# Designing a minibinder against a head-tail connector protein

The target is a head-tail connector protein, or possibly one domain of it: MAAIVEKLRAQCRIDTDDATDDELLMLYFRAACRKAENFINRKLYEETVPEGDPEGVLIADDVLLALMLLVGHWYENRENSSDVSKAPVPFGFSSLLEPYRFIPL

The starting binder is: SADEAFRKMLRFAIKLTERFDAGEEDADLAEFLRDRIRELEAEEELSDSTRGLFYKLFRAMARPSPRFKRILERALQ

The predicted pose of the binder on its target:
Amino acid sequence: MAAIVEKLRAQCRIDTDDATDDELLMLYFRAACRKAENFINRKLYEETVPEGDPEGVLIADDVLLALMLLVGHWYENRENSSDVSKAPVPFGFSSLLEPYRFIPL
Amino acid sequence: SADEAFRKMLRFAIKLTERFDAGEEDADLAEFLRDRIRELEAEEELSDSTRGLFYKLFRAMARPSPRFKRILERALQ
């Protein structure tokens, strides 16, 4: 958790000791994970995919890139909208996640 | 540093997708993309796997979009 926030601060050009937007950045990250899970119809996991959920997807570098694209997009545009989490997702986000989609019957 | 190089490329990826989604001219996007690809190839502090990740993004965008595929091909000329 602390490592993710630190990366989010760095991405958004926030000083490493400036925690002002940490809660917002974590909100965006959790929302980005939800959007990704809904898009691929599978759960995301940070470290290991549990045996009880064999359809889970580990957040490897490509999934992380997609998530960071979305968080960065929302953060850069936060002043233009009161609820940027409802804005359309960037094309790169959906393009990176498409191979992970599990199509329900 | 390697962290700074990665962050610059990530910001480039964000800008690329925003300009693409906004419908900017293909020639302008191809020039932007060409310059950024040259930076990716010249950046000694980026690992080969990190470079590959950004090329994976470009390929992923080119697969569903004939427009992006043309822009990428133009940038690689």

All structures and binding outcomes here are computed predictions, not measurements.

1. The mutant with R to M at position 11 is predicted to bind the target about as well as the starting design. R11, on the binder's first helix, lies against the target's R13, bringing two positive charges together. Methionine removes that pairing and leans on the target's E76 instead. Nearby packing increases, but the binder's D21 loses its hydrogen bond to the backbone of target F91. The gains and losses may cancel, and the starting design stays.

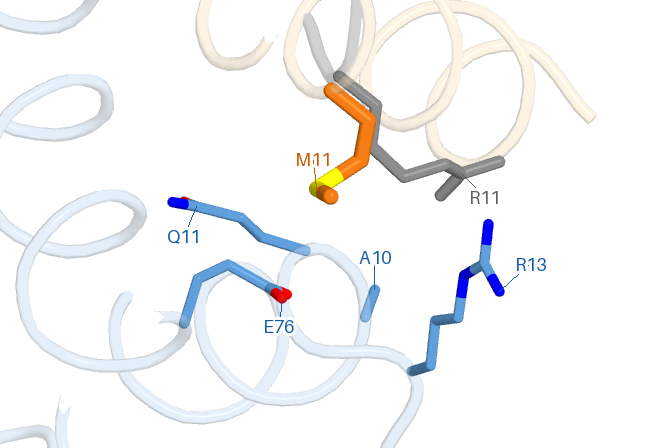
R to M at binder position 11, with the old side chain in gray, the new one in orange, and target residues A10, Q11, R13 and E76 in blue. These views use one predicted model apiece and draw its polar contacts as dashes; the discussion ignores those that don't recur across predictions.

2. Scoring I to Y at position 14 suggests poorer binding to the target. On the binder's first helix, I14 rests on target L69 and G72. Tyrosine touches the same pair, but the binder's L57 loses contact with target G92. One reading is that the larger ring fits this spot less well and disturbs the packing nearby. I14 stays.

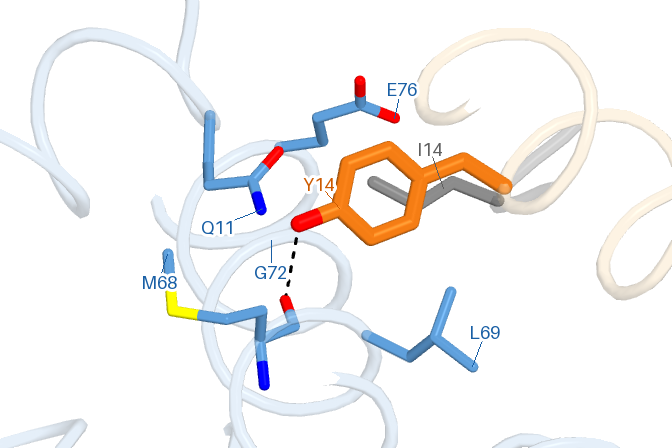
I to Y at binder position 14, beside target M68, L69 and G72.

3. For E to R at position 18 together with F to Y at position 32, the model expects binding to hold. The binder's E18, on the first helix, hydrogen-bonds to target H73 but sits near the negative charge of target E76. Arginine trades that arrangement for a salt bridge with E76, perhaps an even exchange. Position 32, on the second helix, makes no lasting contact with either side chain. Neither mutation is kept.

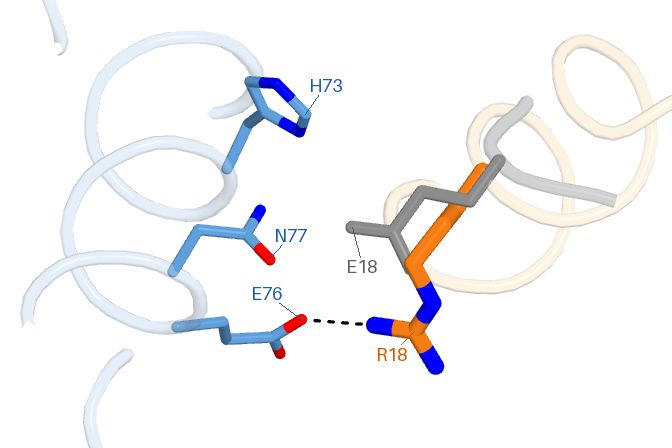
E to R at binder position 18, with target H73, E76 and N77.

4. The mutant with A to K at position 13 and R to G at position 63 is predicted to bind far worse. Originally, the binder's A13 only grazes target L69, and its R63 only grazes target P99. The model cannot place the mutant reliably, so there are no new contacts to read. Lysine may crowd the first helix's edge, or glycine may loosen the third helix. Both are dropped.

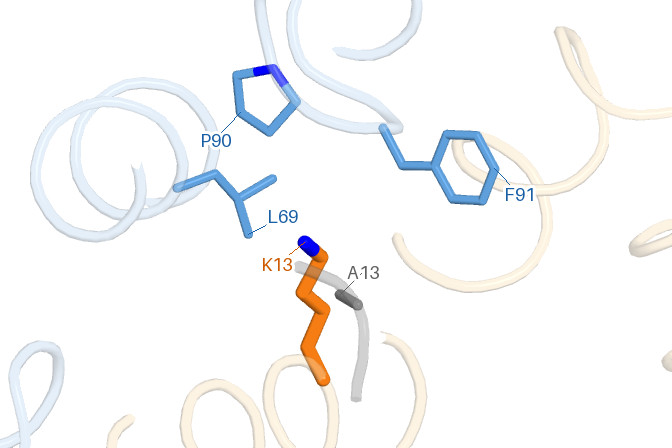
A to K at binder position 13, near target L69, P90 and F91.

5. Scoring L to P at position 10 suggests weaker binding. The binder's L10 nestles against target Q11 and M68, while the mutant has no dependable bound structure. Proline lacks both leucine's reach and the backbone NH that a helix uses for hydrogen bonding, so it probably costs packing and distorts the first helix. L10 stays.

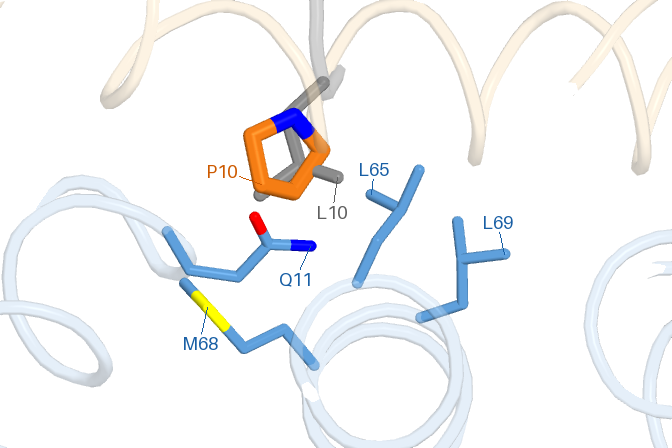
L to P at binder position 10, among target Q11, L65, M68 and L69.

6. For I to Y at position 14 plus A to H at position 60, the model expects binding to fall. The binder's I14 normally meets target L69 and G72, and its A60, on the third helix, tucks against target S95 and L96. The mutant's placement is uncertain. Histidine may be too bulky there, but tyrosine alone is already unfavorable, so histidine's share is unknown. Neither is carried forward.

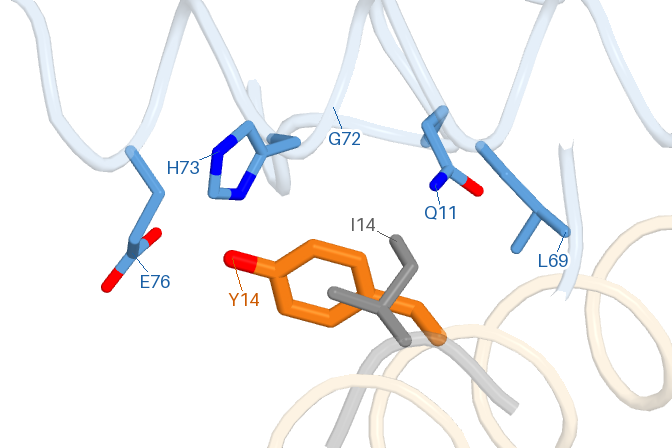
I to Y at binder position 14, with target Q11, L69, G72 and H73.

7. The mutant combining R to M at position 11 with F to Y at position 54 binds worse in the model. This time the binder's M11 stays against target R13. On the third helix, F54 brushes target L65, whereas tyrosine makes no consistent contact, and the neighboring binder residue L53 loses target D62 and L65. Since methionine alone changes little, suspicion falls on the tyrosine or the combination, with the added hydroxyl possibly shifting this end of the helix. Both are discarded.

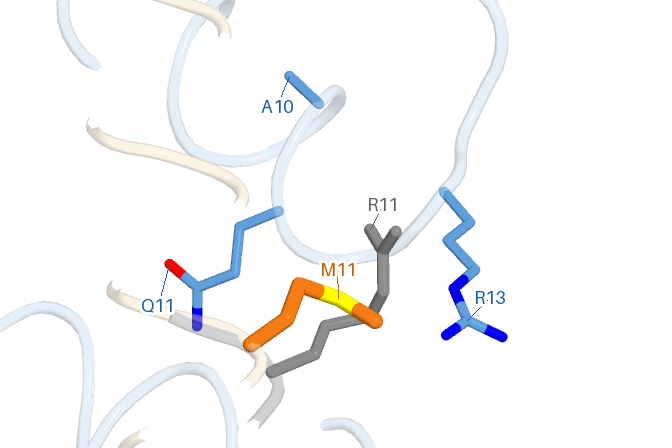
R to M at binder position 11, next to target A10, Q11 and R13.

8. Scoring A to M at position 13 with I to Y at position 14 suggests much poorer binding. Both original binder residues lie by target L69, A13 only just reaching it, and the mutant yields no trustworthy complex. The predicted drop is larger than with tyrosine alone, which hints that two enlarged neighbors overcrowd this part of the first helix. Neither is kept.

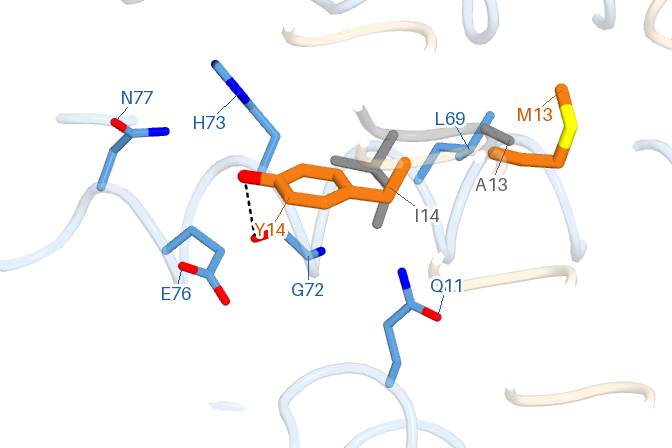
A to M at binder position 13 and I to Y at position 14, with target L69, G72, H73 and E76.

9. For K to R at position 69, the model expects little change in binding. This position, on the binder's fourth helix, has no stable contact with the target before or after, and the swap preserves the positive charge. The starting design remains the best design so far.

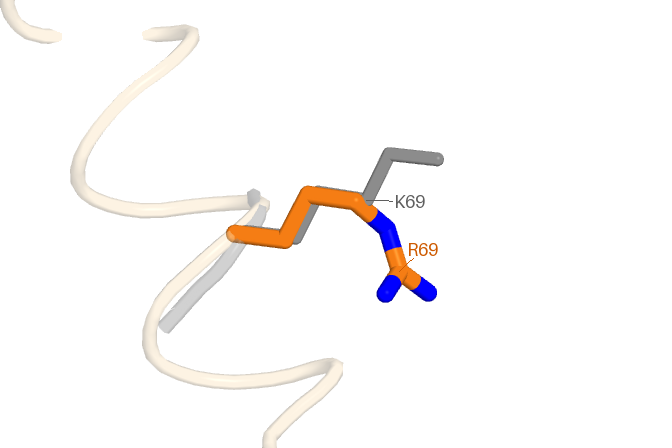
K to R at binder position 69, with no target residue close enough to draw.

10. The mutant with S to F at position 65 is predicted to bind far worse. S65 sits in the loop after the binder's third helix, touching target F91. Two aromatic rings can pack well together, but here the model finds no convincing way to seat the binder. The loop may have room only for a small side chain, and serine stays.

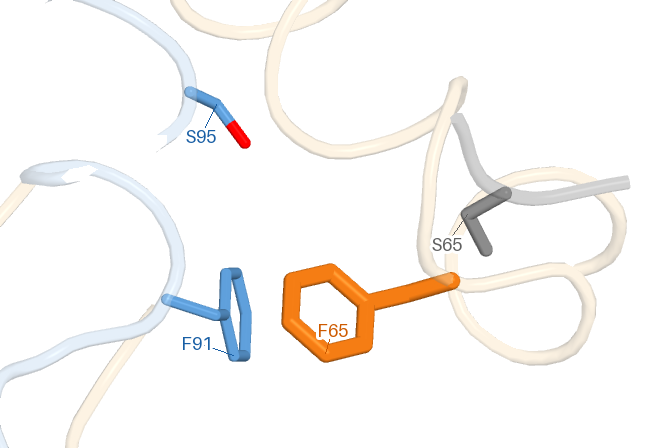
S to F at binder position 65, beside target F91 and S95.

11. Scoring T to N at position 17 with E to R at position 18 suggests better binding. On the binder's first helix, T17 only skims target P90 and G92. Asparagine settles against P90 and hydrogen-bonds to the backbone of G92, a natural job for its amide. The binder's R18 again replaces a hydrogen bond to target H73 with a salt bridge to target E76, and its L57 gains contact with target L69. Arginine brings no clear gain in mutant 3, so asparagine or the pairing may be what matters, though asparagine is not tested alone. Both mutations are kept in the new best design so far.

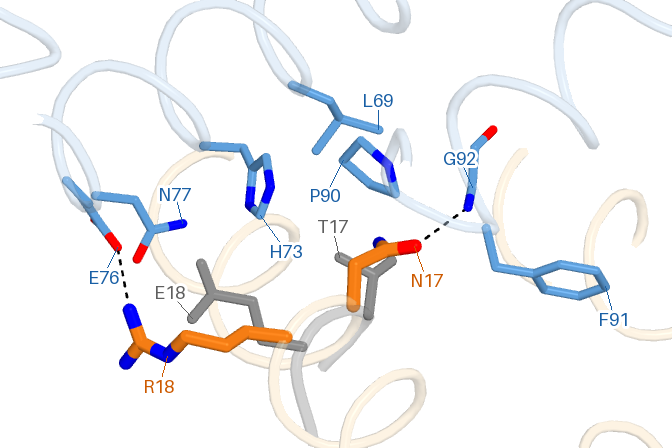
T to N at binder position 17 and E to R at position 18, with target H73, E76, P90 and G92.

12. For P to R at position 64, the model expects binding to rise. At the end of the binder's third helix, proline touches only target F91. Arginine keeps that contact, stretches along target S94, S95 and E98, and hydrogen-bonds to S95. Elsewhere, binder residues F6, R7 and L57 pick up target M68, Q11 and L65, respectively. A long side chain with a polar tip seems to suit this patch, which runs from an aromatic ring to polar groups. R64 joins the best design so far.

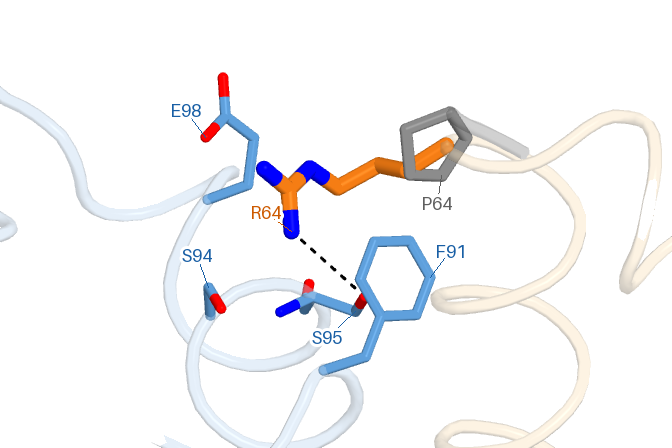
P to R at binder position 64, along target F91, S94, S95 and E98.

13. The mutant with N to T at position 17 and R to M at position 64 is predicted to bind worse than the best design so far. Threonine touches target P90 and F91 but lacks the hydrogen bond to G92. Methionine still covers target F91, S95 and E98, yet gives up S94 and the hydrogen bond to S95. The binder's F6 also leaves target M68. Either mutation could be responsible, and neither is kept.

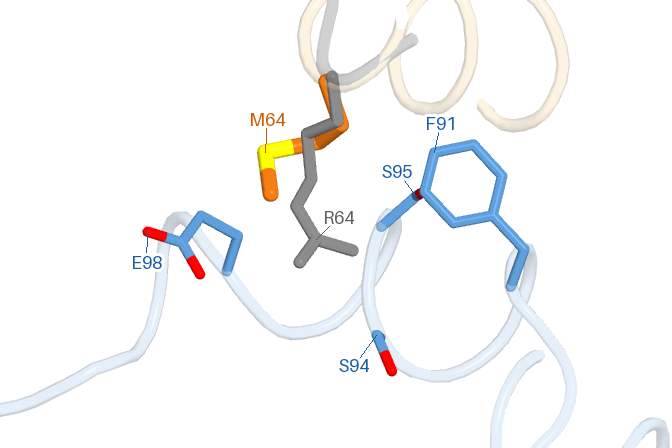
R to M at binder position 64, with target F91, S94, S95 and E98.

14. Scoring F to L at position 20 with R to D at position 64 suggests a large loss of binding. On the first helix, leucine still touches target F91, as phenylalanine does. Aspartate keeps F91 too and hydrogen-bonds to target S95 and the G92 backbone, but loses the packing along S94, S95 and E98. The binder's N17 loses its own bond to target G92, and its I14 comes off target L69. Aspartate's short reach, its negative charge near target E98 and the missing ring at binder position 20 could all contribute. Both mutations are dropped.

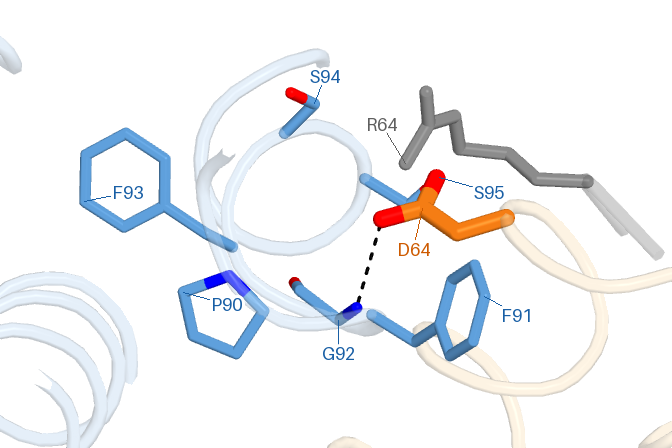
R to D at binder position 64, with the old binder laid onto the new pose, near target F91, G92, S94 and S95.

15. For R to E at position 59 and R to Q at position 64, the model expects binding to hold. Position 59, on the third helix, makes no persistent contact with either charge. Glutamine lies along target F91, S95 and E98, without arginine's S94 contact or S95 hydrogen bond. This suggests that reach matters more at binder position 64 than positive charge or that particular bond. The best design so far is unchanged.

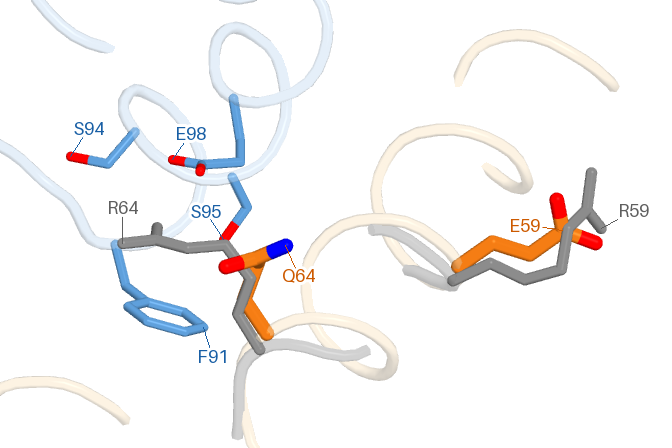
R to Q at binder position 64 and R to E at position 59, with target F91, S94, S95 and E98.

16. The mutant with N to S at position 17 and R to S at position 64 is predicted to bind far worse. The binder's S17 hydrogen-bonds to the backbone of target F91 and G92 but no longer rests on P90. Its S64 keeps only target F91, leaving S94, S95 and E98 behind. Hydrogen bonds apparently do not make up for the lost packing, although the two mutations cannot be separated. Neither is kept.

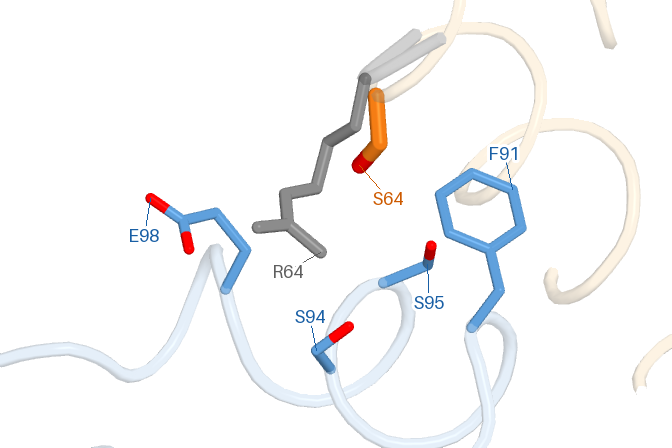
R to S at binder position 64, beside target F91, S94, S95 and E98.

The best design overall is mutant 12, which carries T to N at position 17, E to R at position 18 and P to R at position 64. It is predicted to bind far better than the starting design, and its interface is modelled with confidence.

Its sequence is: SADEAFRKMLRFAIKLNRRFDAGEEDADLAEFLRDRIRELEAEEELSDSTRGLFYKLFRAMARRSPRFKRILERALQ

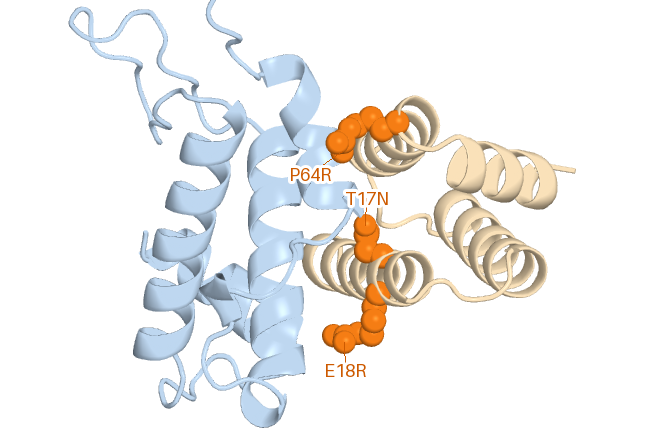
The whole final complex, with the target in pale blue, the binder in pale orange and the side chains that differ from the start as orange spheres.

The predictions favor a binder that presents hydrophobic side chains from its first and third helices. Binder residues F6, L10, I14, L53 and L57 cover the target's L65, M68 and L69, while the binder's F20 and M61 meet target F91. Polar contacts surround this core: binder K56 and R18 form salt bridges with target D62 and E76, and binder D21 hydrogen-bonds to the backbone of target F91.

Along the target's stretch from P90 to E98, the predictions favor side chains that are polar and also pack. At binder position 17 that means asparagine, in company with R18. At position 64 it means a long side chain such as arginine, with glutamine apparently able to stand in.

The model disfavors proline at binder position 10, tyrosine at 14 and phenylalanine at 65. With less certainty, because these mutations come in pairs, it also argues against bulky residues at 13 and 60, tyrosine at 54 and short side chains at 64.